Sixteen trials of edits to an antibody Fv against a T9SS sorting domain protein

The target was a T9SS type A sorting domain-containing protein from a Bacteroidota bacterium, and the binder was an antibody Fv, a heavy-chain and a light-chain variable domain. Every structure and every verdict here was computed; nothing was measured at the bench. Residues are numbered sequentially along each chain as shown.

Target sequence: MYSIIDPEKTYDNANICLSQGILYRTQNNQISNSGFLIFPNPAYDNLHINFEIEDDQRATLLIQNGIGQVVQEEILMGSVKERIFNIQNLSNGVYTVKMRLNNEIIHQEKLVILR

Starting binder: VH: DVQLQESGPSLVKPSQTLSLTCSVTGDSITSDYWSWIRKFPGNRLEYMGYVSYSGITKYNPSLKSRISITRDTSKNQYYLDLNSVTTEDTATYYCANYSGDYWGQGTLVTVSA VL: DIVLTQSPATLSVTPGNSVSLSCRASQSIKKNLHWYQQKSHESPRLLIKFATKLHSGIPSRFSGSGSGTDFTLSINSVETEDFGMYFCQQIYEYPLTFGGGTKLEIK

Co-folded model of the target and the binder:
């Protein structure tokens, strides 16, 4: 019962970090001054994204493979503070996750998919 | 200024594939998301799907595997293919950018024997 | 799918008077709603983005309000060029959906 995170529920960042522990908090505190977090990393079949943009903004999440090809692209609406994306169709490997807002990349993170 | 223009047949027989082209001028199709939307008789609008900056597509589940949206960046065009049409696919078809700032004039496609 | 219900289906108005058009969502979409106008034989024209933001080039007599499930498009002092169909669209979740429309016609 403890530390179970329901992917269908919306949590604030503190609640989401309960089962991910200190590693996620330390890593993301240095990177997520602007409120961008991806987890788990390494990932398996779903990728959780926490983000913060204005409620009336729209951003794009891009997942690029090792040669820079965009292999997955998702729309992020500012009124939603977290999303869960299925990544089962992506092969094992190292990816770059980027968040694009107003034609600028405002966040970038390394993603490892390992099954 | 961005302009969109639909082209293709106005009459398609049942069970055939409806194929339309959207020609975009004034912007590169790699700079936006590009949509197909249709308006049925009786003024009902249906969002059909889009192709993204990088060529990733997303389709309305109601169209299932019947729909395909593709593009040709060298021609600055994107395309709609709708397979296995019936008379219920009779509609005015529009191309538009995702945000809805720019729309084509629309093209009426009638599906009839 | 998120259902958008527009009311009334038809609204008759004398030019110069003000009107309000309703769009109701089957679940909260926060402010993720756009408004379009479509006149006969024309393509849709974007009026309002994100429930309240007037699109560039749209006259200030148009305004939008609402959040959650209930949204309103208001037209102050209707002009003869304003007659036609009005559609709301939700952009909250896929598939994107439109309302059934309100016809604004001369009284």
């Amino acid at each position: 019962m403890y530390s179970i995170i329901d992917p269908e529920k919306t949590y604030d960042n503190a609640n989401i970090c309960l089962s991910q522990g200190i590693l996620y908090r330390t890593q993301n505190n240095q990177i997520s001054n602007s409120g961008f977090l991806i987890f788990p990393n390494p990932a398996y079949d779903n990728l959780h994204i926490n983000f913060e943009i204005e409620d009336d903004q729209r951003a794009t999440l891009l997942i690029q493979n090792g040669i820079g090809q965009v292999v997955q692209e998702e729309i992020l609406m500012g009124s939603v503070k977290e999303r869960i994306f299925n990544i089962q169709n992506l092969s094992n490997g190292v990816y770059t996750v980027k968040m694009r807002l107003n034609n600028e990349i405002i966040h970038q993170e390394k993603l490892v998919i390992l099954r | 200024d961005v302009q969109l223009q639909e082209s293709g047949p106005s009459l398609v027989k049942p069970s055939q594939t409806l194929s339309l082209t959207c020609s975009v001028t004034g912007d590169s199709i790699t700079s936006d998301y590009w949509s197909w939307i249709r308006k049925f008789p009786g003024n009902r609008l249906e969002y059909m799907g889009y192709v993204s900056y990088s060529g990733i597509t997303k389709y309305n589940p109601s169209l299932k595997s019947r729909i395909s949206i593709t593009r040709d960046t060298s021609k600055n065009q994107y395309y709609l293919d709708l397979n296995s049409v019936t008379t219920e696919d009779t509609a005015t078809y529009y191309c538009a950018n995702y945000s809805g700032d720019y729309w084509g004039q629309g093209t009426l496609v009638t599906v009839s024997a | 799918d998120i259902v958008l219900t527009q009311s009334p289906a038809t609204l008759s108005v004398t030019p110069g008077n003000s009107v309000s058009l309703s769009c109701r969502a089957s679940q909260s979409i926060k402010k993720n709603l756009h408004w379009y106008q479509q006149k006969s034989h024309e393509s849709p024209r974007l009026l309002i983005k994100f429930a309240t933001k007037l699109h560039s080039g749209i006259p200030s007599r148009f305004s939008g309000s609402g959040s959650g499930t209930d949204f309103t498009l208001s037209i102050n002092s209707v002009e003869t060029e304003d007659f036609g169909m009005y559609f709301c669209q939700q952009i909250y979740e896929y598939p994107l959906t439109f309302g059934g429309g309100t016809k604004l016609e001369i009284k």

The site was a strand-rich face of the target, with Arg58, Thr60, Val70 to Ile75, Met77 and Arg100 in strands and Asp55 to Gln57, Ser79, Val80 and Asn103 in loops. It was chemically mixed: acidic at Glu73, Glu74 and the Asp55/Asp56 loop, basic at Arg58 and Arg100, and nonpolar at Val70, Ile75 and Met77. In the starting model, heavy-chain Tyr33, Ser52 and Ser54 hydrogen-bonded to Glu73, while heavy-chain Tyr50 and Tyr98 packed against Ile75. On the other side, light-chain Phe50 and Ile91 covered Met77, and light-chain Lys53 paired with Asp56.

Trial 1. The edit was heavy-chain S99D, in CDR-H3. The model said it strengthened the interface with the target, and it was carried forward. Ser99 had made only slight contact with the target's Arg58; Asp99 formed a salt bridge with it. The likely reason is charge: an acidic side chain suits a basic neighbor better than a small neutral one.

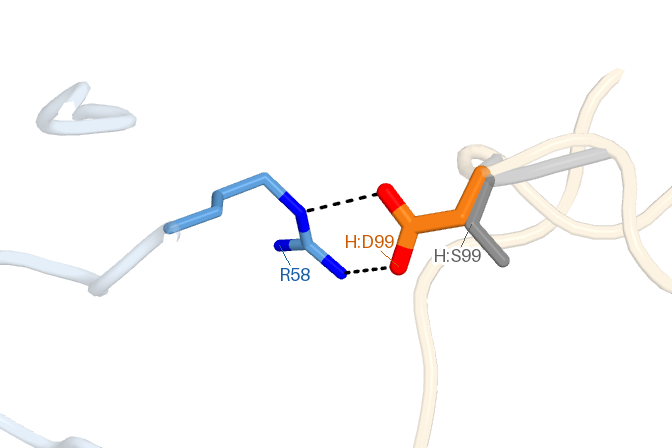
Close-up of heavy-chain S99D, old side chain gray and new one orange, with the target's Arg58 in blue and the old binder laid onto the new pose. Only one of the repeated predictions is pictured each time, with dashes for its possible hydrogen bonds; some don't hold up in repeat predictions, and the text doesn't count them.

Trial 2. The edits were heavy-chain S52R/D99N. As a variant of the working design, the pair was predicted to be a far weaker binder, and it was dropped. Ser52, in CDR-H2, had hydrogen-bonded to Glu73, and Asp99 had held Arg58. The model could not place the variant with confidence, so there were no new contacts to read. Asn99 gave up the negative charge facing Arg58, which may have contributed, but the trial does not separate that from the bulky arginine at 52.

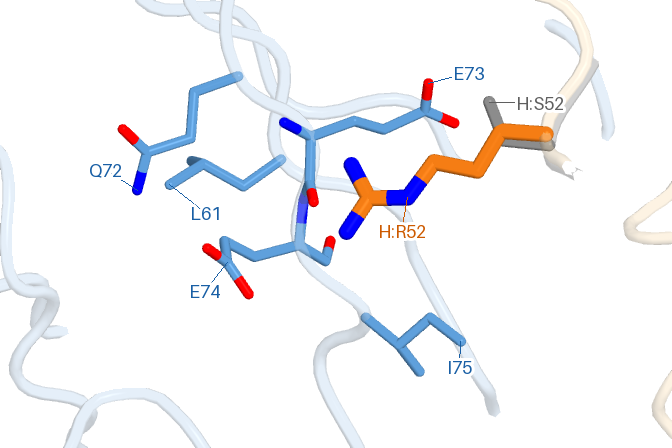
Close-up of heavy-chain S52R, the variant laid onto the earlier design's pose, with the target's Leu61, Gln72, Glu73, Glu74 and Ile75.

Trial 3. The edit was light-chain Y92L, in CDR-L3. Introducing it gave a predicted improvement in binding, and leucine joined the working design. Tyr92 had packed on Thr10 and Val80, with a hydrogen bond from its backbone to Thr10. Leu92 touched Met77, Ser79 and Val80 only lightly. On paper that is a loss of contact, so the contacts do not explain the gain.

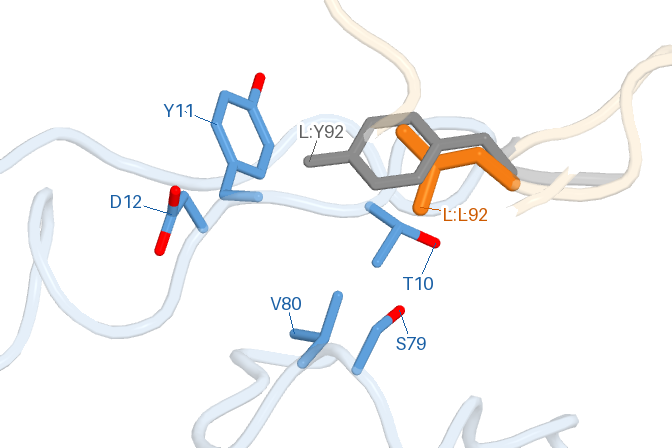
Close-up of light-chain Y92L, with the target's Thr10, Tyr11, Asp12, Ser79 and Val80.

Trial 4. The edits were light-chain F50Y/E93N. The model said they left the interface with the target about as strong as before, and the working design stood. In CDR-L2, Tyr50 packed on Asp56 and Met77 just as Phe50 had, and residue 93 had no steady contact with the target in either form. Elsewhere, heavy-chain Tyr53 lost a hydrogen bond to Arg100. The retained aromatic ring probably accounts for the similar result.

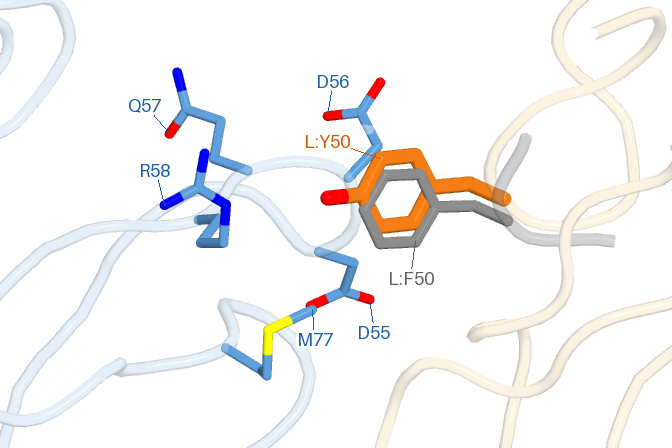
Close-up of light-chain F50Y, with the target's Asp55, Asp56, Gln57, Arg58 and Met77.

Trial 5. The edits were heavy-chain D99E and light-chain F50M. As a variant of the working design, this was predicted to be a much weaker binder, and it was set aside. Glu99 kept the salt bridge with Arg58 and packed on it as well. Met50, by contrast, only grazed Asp55, Met77 and Ser79, where Phe50 had packed firmly on Asp56 and Met77. Losing the aromatic surface at light-chain 50 is a plausible cause, though the longer acid at 99 was never tested alone.

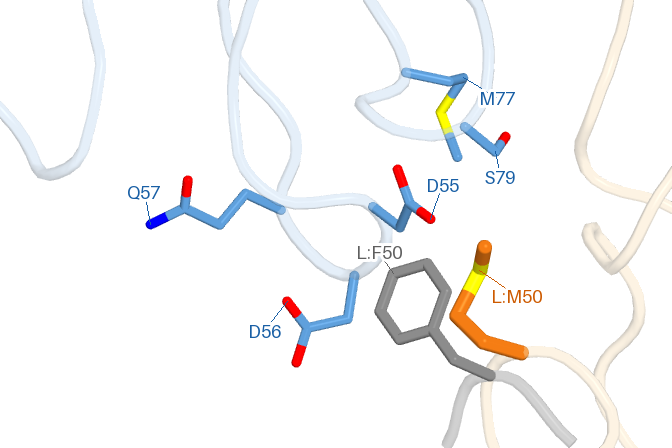
Close-up of light-chain F50M, with the target's Asp55, Asp56, Gln57, Met77 and Ser79.

Trial 6. The edits were heavy-chain Y33F/Y53R. Introducing them brought a predicted improvement in binding, and both were kept. Phe33, in CDR-H1, lost the hydrogen bonds Tyr33 had made to Thr60 and Glu73 but still packed on Glu73 and Ile75, and now on Thr60. In CDR-H2, Tyr53 had packed on Thr60, Leu62 and Arg100 and hydrogen-bonded to Arg100; Arg53 instead sat near Arg100 with the same charge. Ser52 gained packing on Glu73, and the backbone of Ser54 gained a hydrogen bond to it. Those gains may have helped, but the like charges should not, and the two edits cannot be ranked separately.

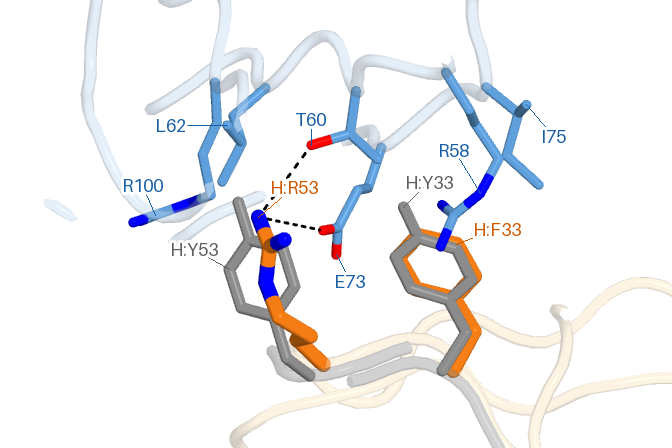
Close-up of heavy-chain Y33F and Y53R, with the target's Arg58, Thr60, Leu62, Glu73, Ile75 and Arg100.

Trial 7. The edit was light-chain L92W. The model said it weakened the interface with the target, and Leu92 stayed. Trp92 packed on Val80, whereas Leu92 had lightly touched Met77, Ser79 and Val80. More packing on one residue did not translate into stronger predicted binding; perhaps a large aromatic side chain is simply too big for this spot.

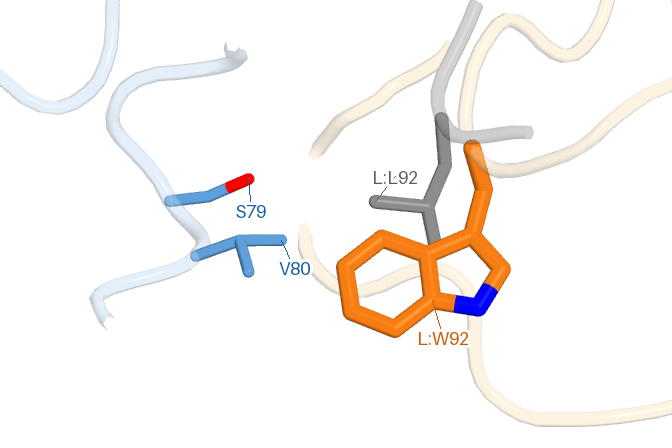
Close-up of light-chain L92W, with the target's Ser79 and Val80.

Trial 8. The edits were heavy-chain R53K/I56K and light-chain N32S/I91E. As a variant of the working design, the set was predicted to be about equally effective, so it was not adopted. Lys53 remained close to Arg100 with like charge, and its backbone hydrogen-bonded to Glu73. Lys56 exchanged Ile56's packing on Glu73 for packing on Val71 and a side-chain hydrogen bond to the backbone of Val70. Ser32 kept the hydrogen bond to Ser79, and Glu91 added a salt bridge with Arg58 while still packing on Met77. Light-chain Lys49, however, came near Arg58 with like charge. Gains and costs may have roughly cancelled.

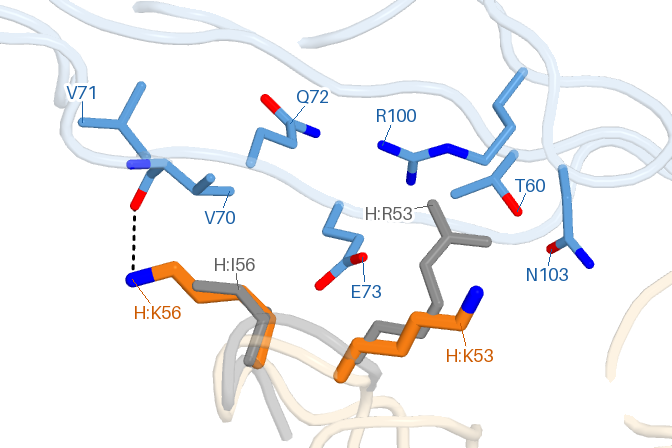
Close-up of heavy-chain I56K and R53K, with the target's Thr60, Val70, Val71, Gln72, Glu73, Arg100 and Asn103.

Trial 9. The edits were heavy-chain F33L/Y98F/D99H and light-chain F50Y. Introducing them gave a steep predicted decline in binding, and all four were dropped. Phe33 had packed on Thr60, Glu73 and Ile75, Tyr98 on Arg58 and Ile75, and Asp99 had bridged to Arg58. The model gave no trustworthy placement for the variant. Replacing the acid at 99 with histidine removed a favorable charge beside Arg58, a reasonable suspect, but the blame cannot be divided among four edits.

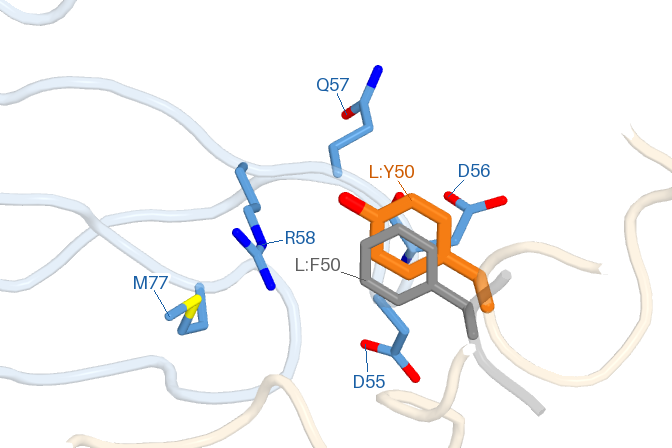
Close-up of light-chain F50Y, with the target's Asp55, Asp56, Gln57, Arg58 and Met77.

Trial 10. The edits were heavy-chain R53Q/S54T/D99N and light-chain F50H. The model said they weakened the interface with the target severely, and the working design was unchanged. Gln53 gained a hydrogen bond to Arg100, and Thr54 still packed on Val70 and hydrogen-bonded to Glu73, though the backbone hydrogen bond from 54 was gone. Asn99 could only hydrogen-bond to Arg58, although heavy-chain Asp32 now formed a salt bridge there. His50 kept Asp56 but lost Met77. The lost charge at 99 and the lost nonpolar contact at light-chain 50 are both plausible causes, and neither was isolated.

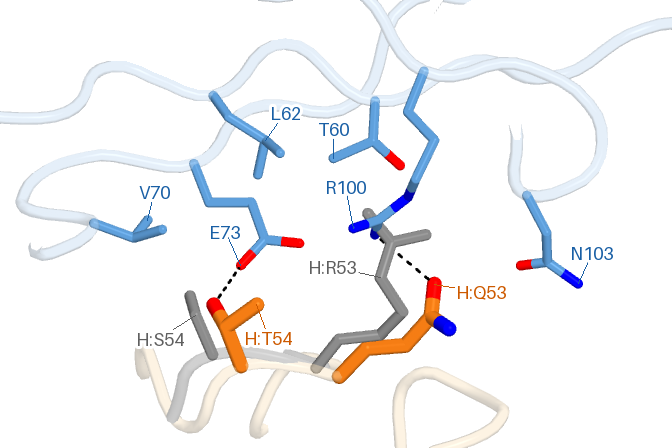
Close-up of heavy-chain S54T and R53Q, with the target's Thr60, Leu62, Val70, Glu73, Arg100 and Asn103.

Trial 11. The edits were heavy-chain D32G/S52K and light-chain F50H/L92Y. As a variant of the working design, this was predicted to be a far weaker binder, and it went no further. Asp32 had only brushed Arg58, Ser52 had hydrogen-bonded to and packed on Glu73, Phe50 had covered Asp56 and Met77, and Leu92 had made light contacts. No reliable pose emerged, so the contacts cannot say which edit did the damage.

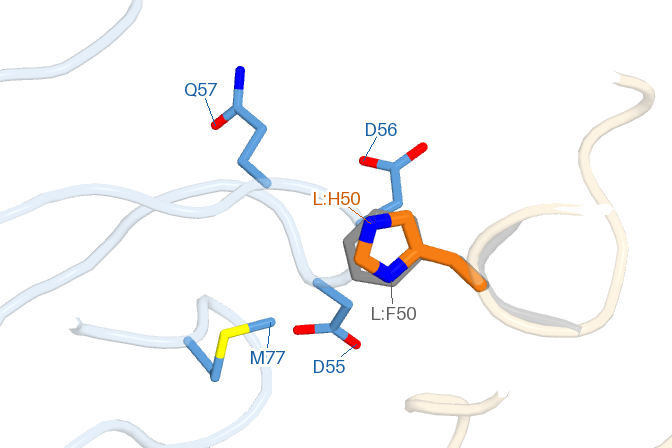
Close-up of light-chain F50H, the variant laid onto the earlier design's pose, with the target's Asp55, Asp56, Gln57 and Met77.

Trial 12. The edits were light-chain K31N/N32I, in CDR-L1. Introducing them gave a predicted improvement in binding, and both were carried forward. Lys31 had made no steady contact; Asn31 hydrogen-bonded to Ser79 and to the backbone of Asp55. Asn32 had hydrogen-bonded to Ser79, while Ile32 packed on Met77. The pair thus kept a polar link to Ser79 and added nonpolar cover over Met77, which probably helped. Heavy-chain Asp32 also gained a salt bridge with Arg58, and Ile56 now packed on Val70 and Val71, against the loss of Tyr50's packing on Ile75 and light-chain Lys30's hydrogen bond to the backbone of Ser79.

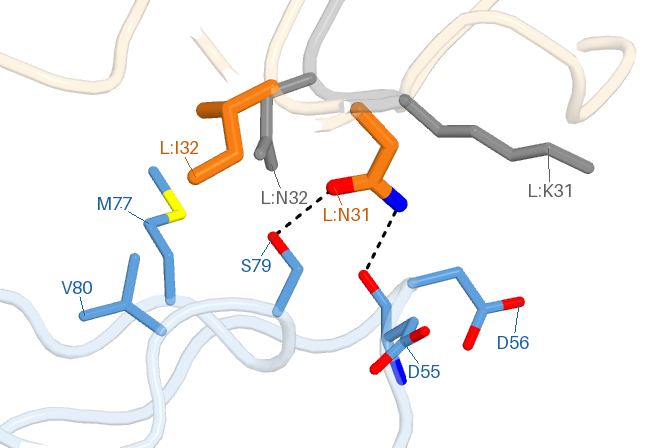
Close-up of light-chain N32I and K31N, with the target's Asp55, Asp56, Met77, Ser79 and Val80.

Trial 13. The edit was heavy-chain I56E. The model said it weakened the interface with the target, and Ile56 was retained. Ile56 had packed on Val70, Val71 and Gln72; Glu56 packed on Gln72 and Glu73, giving up both valines. An acid beside the acidic Glu73 is a likely penalty.

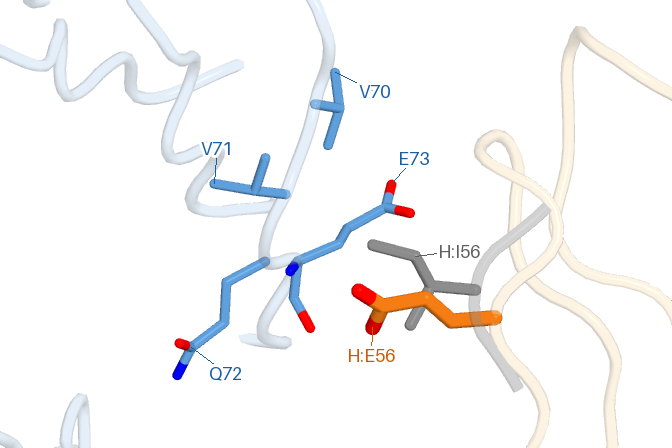
Close-up of heavy-chain I56E, with the target's Val70, Val71, Gln72 and Glu73.

Trial 14. The edits were heavy-chain S54A/I56L/Y98F and light-chain Y94F. As a variant of the working design, the set was predicted to be a stronger binder, and all four were adopted. Ala54 lost the side-chain hydrogen bond to Glu73 but kept the backbone one and the packing on Val70. Leu56 packed on Gln72 alone, Phe98 held Arg58 and Ile75 as Tyr98 had, and residue 94 had no steady contact before or after. Heavy-chain Tyr50 regained its packing on Ile75. That may have helped, but the contacts do not fully account for the gain.

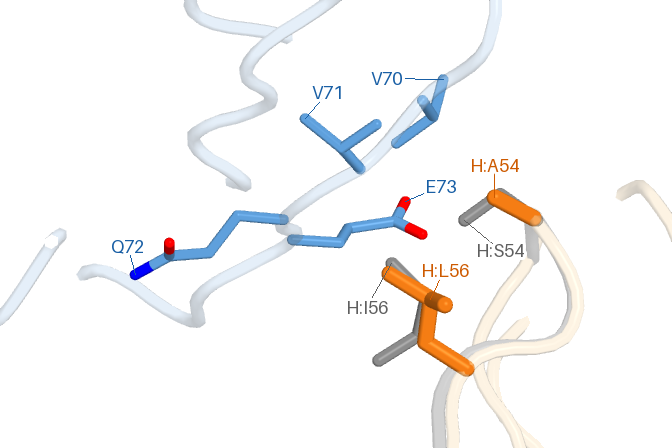
Close-up of heavy-chain I56L and S54A, with the target's Val70, Val71, Gln72 and Glu73.

Trial 15. The edit was heavy-chain L56H. Introducing it produced no real shift in predicted binding, so Leu56 stayed. His56 packed on Val70, Val71, Gln72 and Glu73 and hydrogen-bonded to Glu73 and to the backbone of Val70, many more contacts than Leu56 had made with Gln72. Phe33, however, lost its packing on Glu73. That loss may have offset part of the gain.

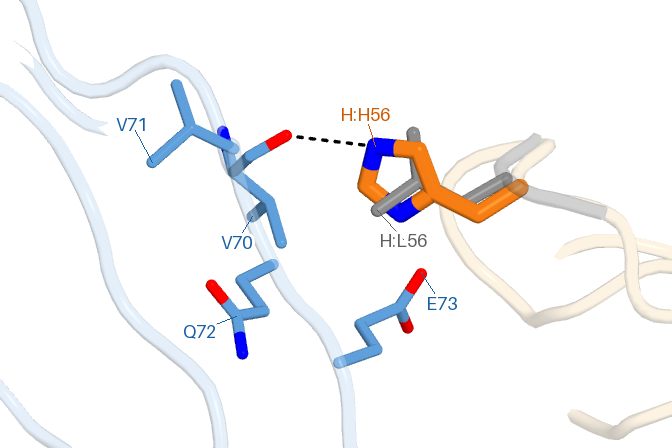
Close-up of heavy-chain L56H, with the target's Val70, Val71, Gln72 and Glu73.

Trial 16. The edits were heavy-chain F33Q and light-chain F50N. The model said they weakened the interface with the target badly, and they were rejected. Gln33 barely reached Arg58, Glu73 and Ile75, where Phe33 had packed on Thr60, Glu73 and Ile75. Asn50 likewise made only faint contact with Asp56 and Met77. Heavy-chain Lys58 gained a salt bridge with Glu74, but Asp32 lost its own with Arg58. Swapping two aromatic side chains for polar ones probably stripped away nonpolar packing, though the two losses cannot be weighed apart.

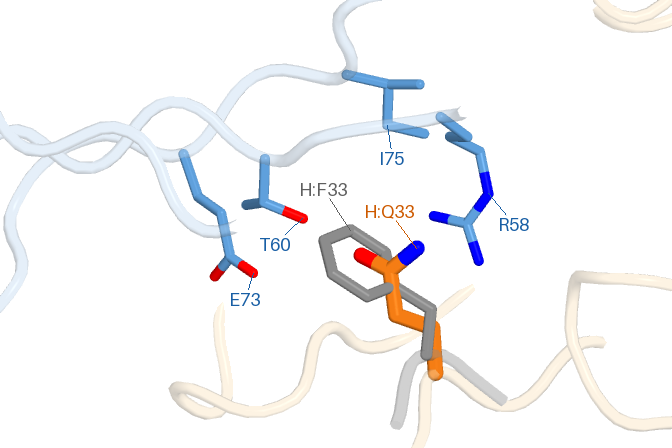
Close-up of heavy-chain F33Q, with the target's Arg58, Thr60, Glu73 and Ile75.

The overall best was therefore the working design as it stood after trial 14, predicted to bind far better than the start.

Final binder: VH: DVQLQESGPSLVKPSQTLSLTCSVTGDSITSDFWSWIRKFPGNRLEYMGYVSRAGLTKYNPSLKSRISITRDTSKNQYYLDLNSVTTEDTATYYCANFDGDYWGQGTLVTVSA VL: DIVLTQSPATLSVTPGNSVSLSCRASQSIKNILHWYQQKSHESPRLLIKFATKLHSGIPSRFSGSGSGTDFTLSINSVETEDFGMYFCQQILEFPLTFGGGTKLEIK

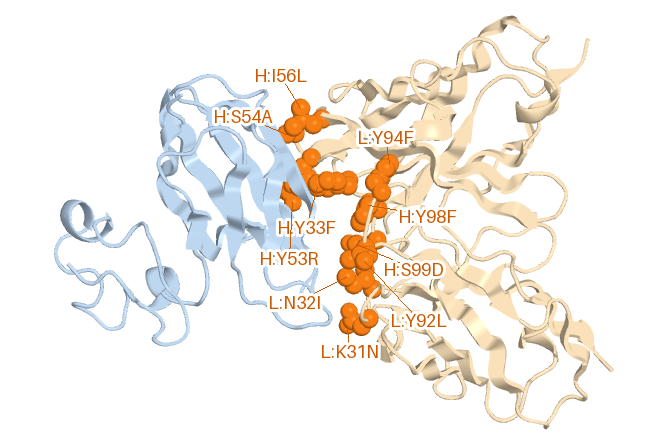
The whole final complex, target pale blue and binder pale orange, with the side chains that differ from the start as orange spheres.

What this target wants from a binder, as far as the predictions go, is an acid facing Arg58, aromatic cover over the nonpolar strand residues, and compact polar contact at Glu73. At heavy-chain 99 they favored aspartate, the clearest single gain. Asparagine and histidine appeared there only in sets that fell sharply, as did glutamate, even though it kept the salt bridge.

Heavy-chain 33 and light-chain 50 seem to need aromatic packing, over Ile75 and Met77 respectively. Phenylalanine served at both, and tyrosine was tolerated at light-chain 50 in one pairing. The smaller or more polar replacements all came in combinations that did much worse. Heavy-chain 98 kept its packing on Arg58 and Ile75 as either tyrosine or phenylalanine.

At heavy-chain 52, small serine contacts Glu73, and the sets that put arginine or lysine there failed badly, so charge attraction alone is a poor guide. Heavy-chain 56 accepted leucine or histidine about equally, but glutamate was worse on its own; an acid near Glu73 is best avoided. At light-chain 92, leucine was favored over both tyrosine and tryptophan in single-edit tests, for reasons the contacts leave open. Light-chain Asn31 and Ile32 worked as a pair, joining polar contact at Ser79 to packing on Met77. Light-chain Lys53, never varied, still paired with Asp56 at the end, and is a sensible position to leave alone.